# Stepwise editing of a nanobody against a SnoaL-like domain-containing protein

The target was a SnoaL-like domain-containing protein from Actinomycetes.

Target sequence: MSDVTVPEPVATFIAAVNAGDEEGFLNAFTDGGFVDDWGRVFPDRAAIKKWSDAEFLGAKGVLTPEKVTVDGSTVVVIGDWRSTHANGLSQFTFAVDGDKIASMTIREG

Starting nanobody, numbered sequentially along the chain: DVQLVESGGGLVQPGGSLRLSCAASGRTSSLEAMGWFRQAPGKEREFIGAILVSGRFTYYALSEKGRFTISRDNSKNTLYLQMNSLRPEDTAVYYCAASTRANPYLTDYDYWGQGTLVTVSS

The predicted pose of the binder on its target:
Amino acid sequence: MSDVTVPEPVATFIAAVNAGDEEGFLNAFTDGGFVDDWGRVFPDRAAIKKWSDAEFLGAKGVLTPEKVTVDGSTVVVIGDWRSTHANGLSQFTFAVDGDKIASMTIREG
Amino acid sequence: DVQLVESGGGLVQPGGSLRLSCAASGRTSSLEAMGWFRQAPGKEREFIGAILVSGRFTYYALSEKGRFTISRDNSKNTLYLQMNSLRPEDTAVYYCAASTRANPYLTDYDYWGQGTLVTVSS
């Protein structure tokens, strides 16, 4: 079950997250990029960094993709999320803008 | 018509461990998430974390990582809070809560227990 292919730029983004690469993670977002974590919206780089330090990269989070769906500029990754704060099957929906990420929305997988 | 009953509270010395239980009864088929809260004297109620009823997704809001573990026994409709390395600041009334919404980050739960007191003192 290692055949899941994640398209760019999402593949590089996930690799940065899994490696704990904060600059790679933050720089992957567009200038107006945001995170919507189960309805908690982090609308800019500073808010994303603060949330990530506490709950995402700072929690040593690792996403293992299991299913990928692409519809235009939208990429949906369903995968197993493991961290010190949250664990479970999660749905990551990415709005892609060129080689960057305009938004990342997290819900139950 | 859902009842939540906490148990397992008591007096424990610093560094000790305690496991709290929350038994759910009544119309439990509508429940989607369960969580733990605590309230120390004179302080606001604090969200500890939650688990989806499926048992497959957990979230911890409380910043003291690794000391508290939330789990659920599906066969008994019972929620657990395992607390290790207890400190005097963990002294509080601990509340079990349940929601019909499958979102572990929400704190406006539909059903609440009456609480169980945990006192951490030498």

All structures and effects on binding described here were computational predictions, not measurements.

## 1. Phenylalanine 57 to proline

Changing phenylalanine 57 to proline in the nanobody's CDR2 was predicted to weaken binding. Neither the starting design nor the variant could be placed reliably on the target, so contacts offered no explanation. The starting design remained the parent sequence.

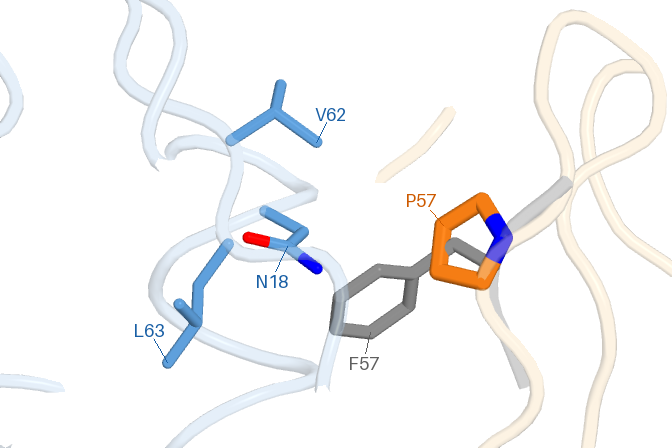
Phenylalanine 57 to proline near target Asn18, Val62 and Leu63, with the old binder laid onto the new pose (old side chain gray, new side chain orange, target residues blue). The close-ups each come from a single predicted structure, whose polar contacts are dashed; only those that persist from model to model count as bonds in the text.

## 2. Arginine 56 to lysine

The CDR2 edit of arginine 56 to lysine left predicted binding about the same and was not kept. Whereas the placement of the parent sequence was uncertain, Lys56 formed a backbone-to-backbone hydrogen bond with target Leu89, a type of contact available to either residue.

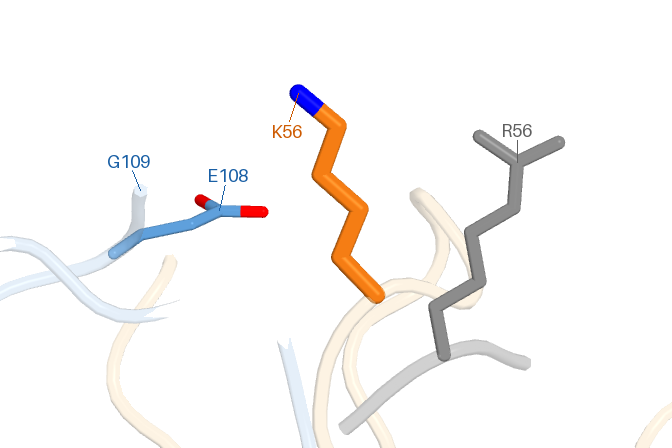
Arginine 56 to lysine, with target Glu108 and Gly109.

## 3. Alanine 102 to lysine

In CDR3, alanine 102 to lysine was predicted to strengthen binding. The parent sequence had lacked a dependable binding orientation, but in the variant Lys102 formed a salt bridge with target Glu108. A long, positively charged side chain probably supplied an anchor that the alanine methyl group could not. The edit was carried forward.

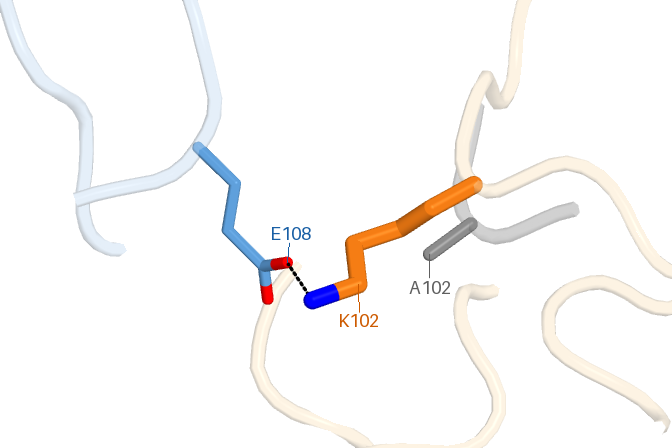
Alanine 102 to lysine, with target Glu108.

## 4. Tyrosine 59 to methionine

Changing tyrosine 59 to methionine in CDR2 was predicted to strengthen binding greatly. Tyr59 had rested against target His85, whereas Met59 lay against target Ala86. Framework Leu62 of the nanobody also gained contacts with target Ala54, Glu55 and His85. The slimmer, more flexible methionine may have let the neighboring framework settle closer to the target. This variant became the parent sequence.

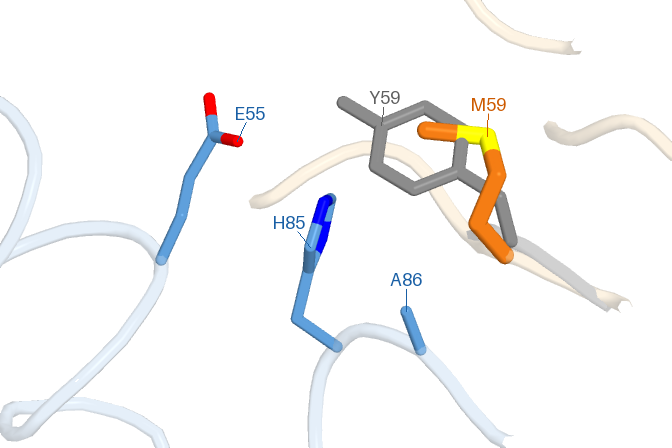
Tyrosine 59 to methionine, with target Glu55, His85 and Ala86.

## 5. Edits at positions 57, 58 and 104

Together, phenylalanine 57 to leucine, threonine 58 to glutamine and proline 104 to methionine were predicted to weaken binding greatly and were discarded. In the parent sequence, Phe57 had contacted target Trp38, Ala86, Asn87 and Gly88, Thr58 had shared a backbone hydrogen bond with target Asn87, and Pro104 had leaned on Trp38. The variant had no reliable placement. Disturbed packing around Trp38 was a plausible cause, although this step did not separate the edits.

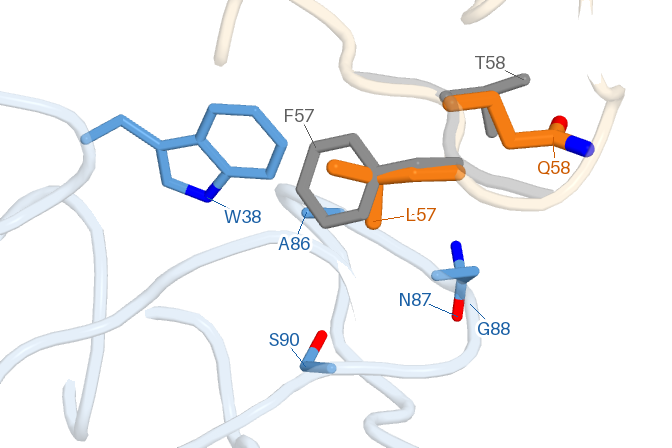
Phenylalanine 57 to leucine and threonine 58 to glutamine, with target Trp38, Ala86, Asn87, Gly88 and Ser90.

## 6. Threonine 58 to glutamine

On its own, threonine 58 to glutamine made no appreciable difference to predicted binding and was not retained. Both residues formed the same main-chain hydrogen bond with target Asn87, which does not involve the side chain. The loss in step 5 therefore more likely arose from one or both of the other edits.

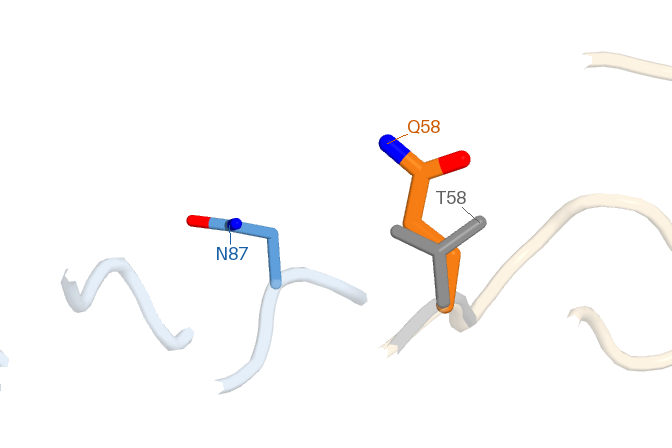
Threonine 58 to glutamine, with target Asn87.

## 7. Edits at positions 59, 102 and 105

A large weakening of binding was predicted for the combination of methionine 59 to asparagine, lysine 102 to histidine and tyrosine 105 to glutamine. Met59 had touched target Ala86, and Lys102 had paired with target Glu108. Tyr105 had lain against target Trp38 and Arg40 while hydrogen bonding to target His85. The variant could not be positioned with confidence and was dropped. It gave up a hydrophobic side chain, a positive charge and a large aromatic ring at once, any of which could have mattered.

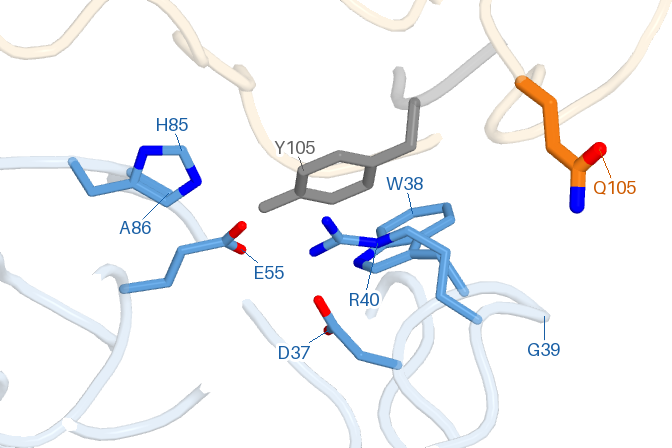
Tyrosine 105 to glutamine, with the variant laid onto the earlier pose near target residues including Trp38, Arg40 and His85.

## 8. Lysine 102 to phenylalanine

Lysine 102 to phenylalanine was predicted to weaken binding sharply and was rejected. Phe102 met target Trp38, giving up the lysine's packing and salt bridge with target Glu108. Nanobody Leu52 and Asn103 lost their contacts with Trp38, and nanobody Ser54 lost its hydrogen bond to Glu108. Besides removing the charge pair, the ring may have crowded other residues away from the tryptophan.

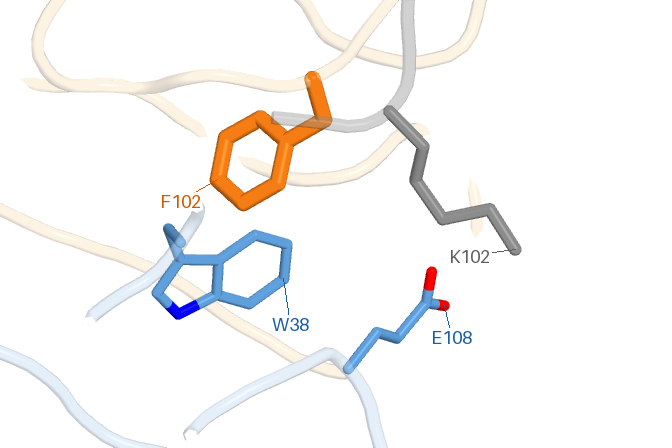
Lysine 102 to phenylalanine, with target Trp38 and Glu108.

## 9. Asparagine 103 to glycine

Binding was predicted to weaken greatly on changing asparagine 103 to glycine in CDR3, so the parent sequence stood. Asn103 had packed against target Trp38 and hydrogen bonded to its backbone. Gly103 only grazed that residue, and a new contact between nanobody Lys102 and Trp38 did not compensate. The missing side chain and a more flexible loop may both have contributed.

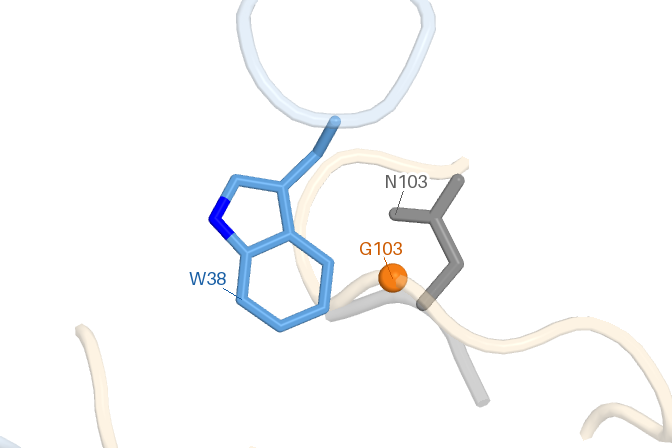
Asparagine 103 to glycine, with target Trp38.

## 10. Lysine 102 to arginine

Predicted binding was essentially unchanged by lysine 102 to arginine, and lysine was kept. Arg102 preserved the salt bridge with target Glu108, though not the additional packing. Set beside the alanine and phenylalanine results, this suggested that positive charge was the main requirement here.

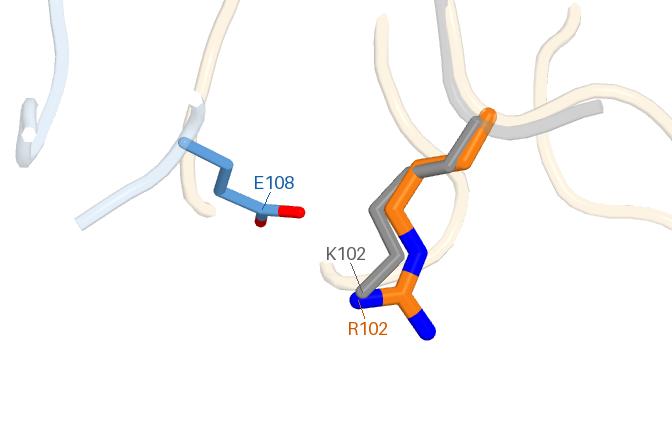
Lysine 102 to arginine, with target Glu108.

## 11. Asparagine 103 to leucine

Asparagine 103 to leucine was predicted to weaken binding substantially and was not adopted. Leu103 still lay against target Trp38 but lacked the hydrogen bond to its backbone, and nanobody Tyr105 lost its hydrogen bond to target His85. Because leucine is close to asparagine in size, filling the space appeared insufficient without the polar amide.

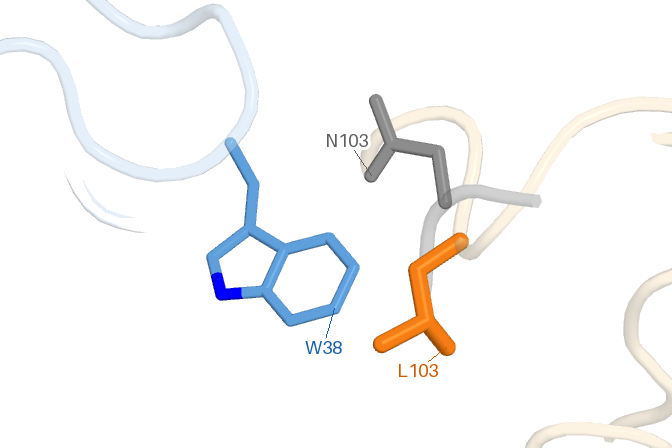
Asparagine 103 to leucine, with target Trp38.

## 12. Edits at positions 54, 58 and 105

This step combined serine 54 to arginine, threonine 58 to histidine and tyrosine 105 to alanine, and was predicted to weaken binding greatly. Previously, Ser54 had hydrogen bonded to target Glu108, Thr58 had paired with the backbone of target Asn87, and Tyr105 had engaged target Trp38, Arg40 and His85. No trustworthy arrangement emerged for the variant, which was set aside. Added bulk at position 54 or loss of the ring at 105 could have been responsible, but neither was isolated.

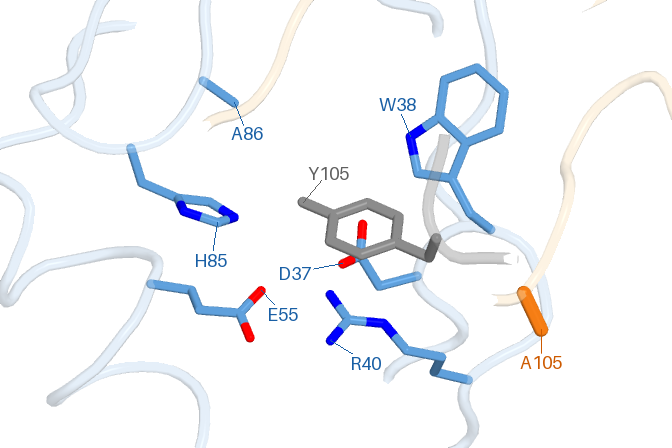
Tyrosine 105 to alanine, with the variant laid onto the earlier pose near target residues including Trp38, Arg40 and His85.

## 13. Proline 104 to alanine

The single edit of proline 104 to alanine was predicted to weaken binding severely and was discarded. Pro104 had sat against target Trp38, and with alanine the nanobody's placement became uncertain. Proline probably provided both a ring to pack against the indole and a restrained backbone that shaped CDR3.

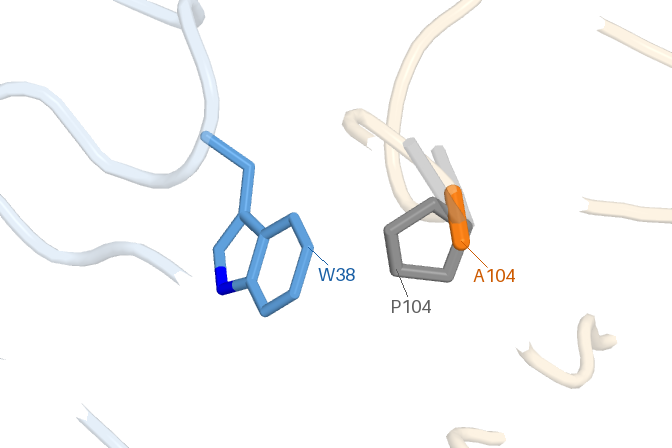
Proline 104 to alanine, with target Trp38.

## 14. Edits at positions 58, 105 and 106

Threonine 58 to isoleucine, tyrosine 105 to histidine and leucine 106 to proline were jointly predicted to strengthen binding. Ile58 kept the backbone hydrogen bond with target Asn87. His105 still packed against target Trp38 and Arg40, but replaced the tyrosine's hydrogen bond to target His85 with bonds to target Asp37 and Arg40. Neither residue at position 106 touched the target consistently, and nanobody Asn103 lost its packing against Trp38.

The histidine ring can both donate and accept hydrogen bonds, which may suit this patch of acidic and basic residues, while Pro106 may have stiffened the loop. No single edit could be credited, and all three entered the parent sequence.

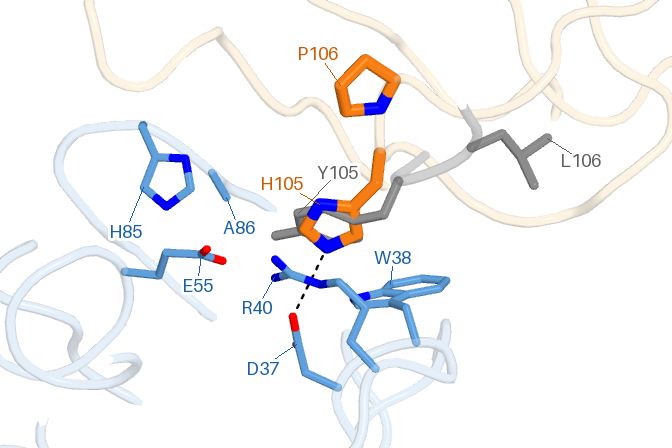
Tyrosine 105 to histidine and leucine 106 to proline, with target residues including Asp37, Trp38, Arg40 and His85.

## 15. Histidine 105 to isoleucine

Changing histidine 105 to isoleucine was predicted to weaken binding greatly, so histidine stayed. Ile105 maintained the packing against target Trp38 and Arg40 but formed neither hydrogen bond with Asp37 or Arg40. Hydrophobic contact alone seemed inadequate at this position.

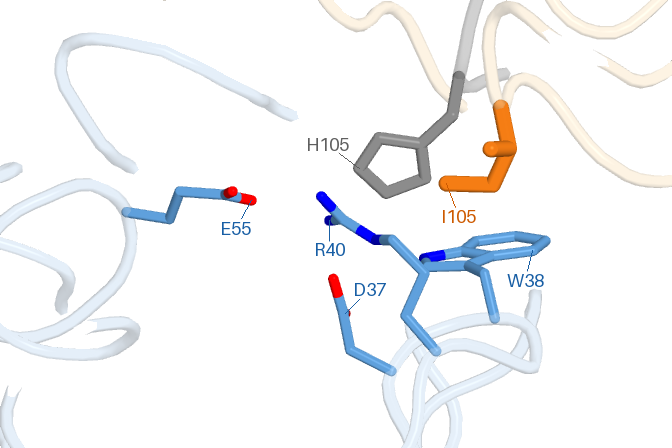
Histidine 105 to isoleucine, with target Asp37, Trp38, Arg40 and Glu55.

## 16. Asparagine 103 to methionine

Much weaker binding was predicted for asparagine 103 to methionine, which was not kept. Both residues made only marginal contact with target Trp38, but nanobody His105 lost its hydrogen bond to target Asp37. As in step 11, replacing Asn103 disturbed a bond two residues along, suggesting that it helped organize the loop.

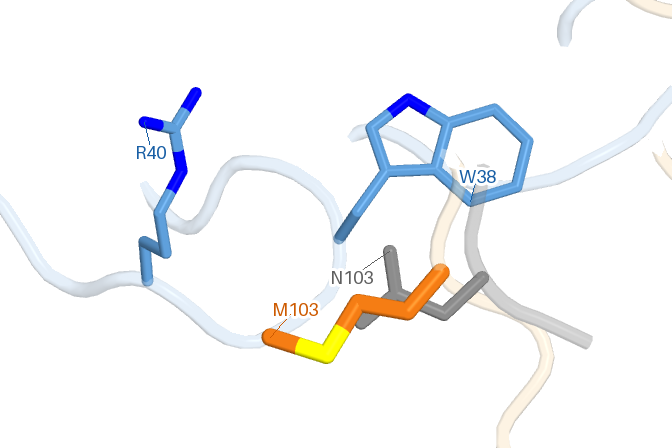
Asparagine 103 to methionine, with target Trp38 and Arg40.

## 17. Glutamate 32 to aspartate

In CDR1, glutamate 32 to aspartate was predicted to be neutral for binding and was not carried forward. Neither residue had a persistent contact with the target. Nanobody Lys102 lost its packing against target Glu108 at no evident cost, consistent with the charge pair mattering more.

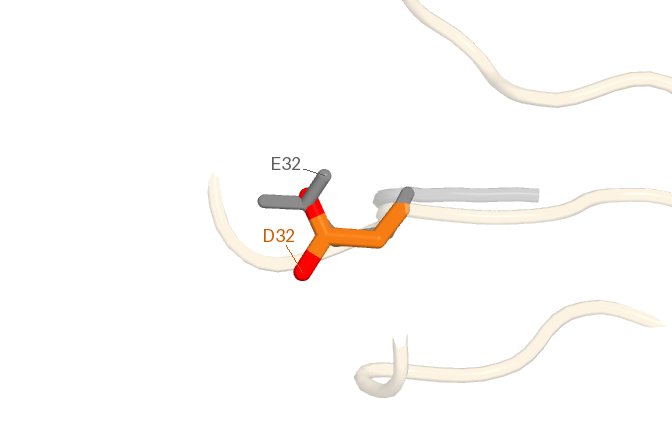
Glutamate 32 to aspartate, with no target residue close enough to be drawn.

## 18. Isoleucine 58 to arginine

Isoleucine 58 to arginine left predicted binding much as it was, and the parent sequence was retained. The backbone hydrogen bond with target Asn87 survived the switch from a hydrophobic to a charged residue, again implying that this position acted mainly through its main chain.

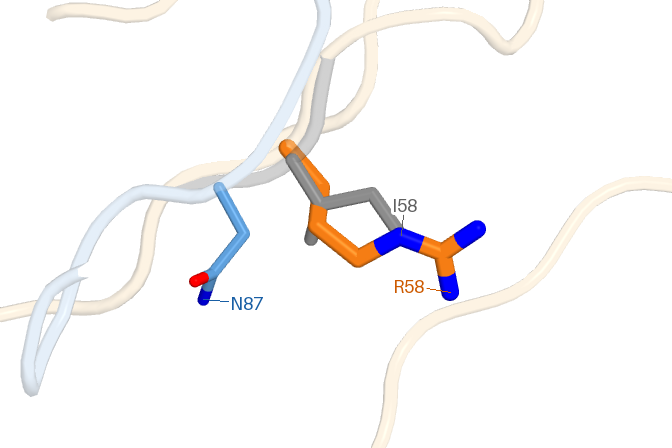
Isoleucine 58 to arginine, with target Asn87.

## 19. Edits at positions 54, 103 and 105

Made together, serine 54 to tyrosine, asparagine 103 to leucine and histidine 105 to tryptophan were predicted to weaken binding greatly and were rejected. In the parent sequence, Ser54 had hydrogen bonded to target Glu108 and His105 to target Asp37 and Arg40, while Asn103 had brushed target Trp38. The variant adopted no dependable orientation. Leu103 had already been unfavorable in an earlier background, and the two bulkier side chains may have added crowding.

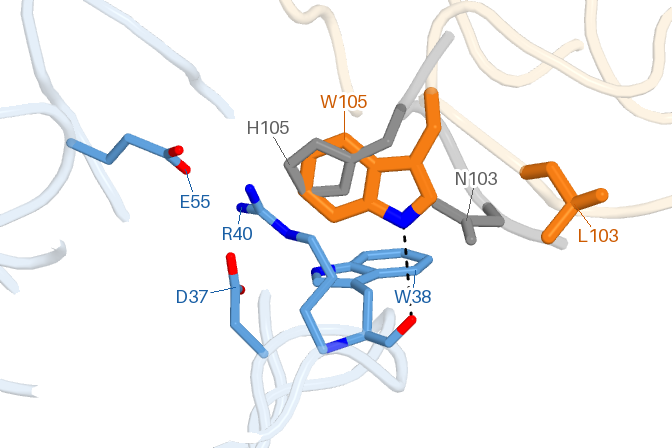
Histidine 105 to tryptophan and asparagine 103 to leucine, with target Asp37, Trp38, Arg40 and Glu55.

## Final design and target preferences

The best design came from step 14 and carried Ile58, Met59, Lys102, His105 and Pro106. It was predicted to bind far more strongly than the starting nanobody, with moderate confidence in the modelled interface.

Final sequence: DVQLVESGGGLVQPGGSLRLSCAASGRTSSLEAMGWFRQAPGKEREFIGAILVSGRFIMYALSEKGRFTISRDNSKNTLYLQMNSLRPEDTAVYYCAASTRKNPHPTDYDYWGQGTLVTVSS

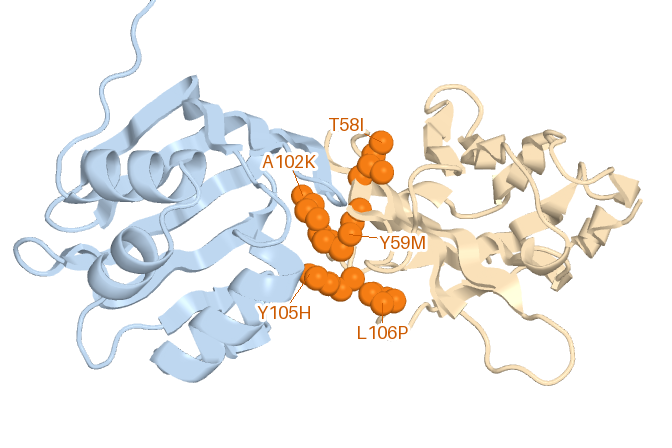
The whole final complex, with the target pale blue, the nanobody pale orange and side chains that differ from the start as orange spheres.

The predictions favored a binder that paired its CDR2 and adjoining framework with the target's backbone: Arg56 with target Leu89, Ile58 with Asn87, and Tyr60 with His85. Position 58 tolerated varied side chains. Flexible methionine was preferred to tyrosine at 59, with nanobody Leu62 resting against target Ala54, Glu55 and His85.

Target Glu108 was best met by a positive residue at 102, either lysine or arginine, alongside a hydrogen bond from Ser54 and a salt bridge from Arg56. Target Trp38 was covered by the nonpolar Leu52, Phe57 and Pro104. Next to target Asp37 and Arg40, the predictions favored a hydrogen-bonding ring such as histidine at 105, with asparagine retained at 103.

They disfavored uncharged replacements at 102, glycine or hydrophobic residues at 103, loss of proline at 104 and a purely aliphatic side chain at 105. Bulky residues at 54 and leucine at 57 also appeared in poorly faring designs, but only in combination with other edits.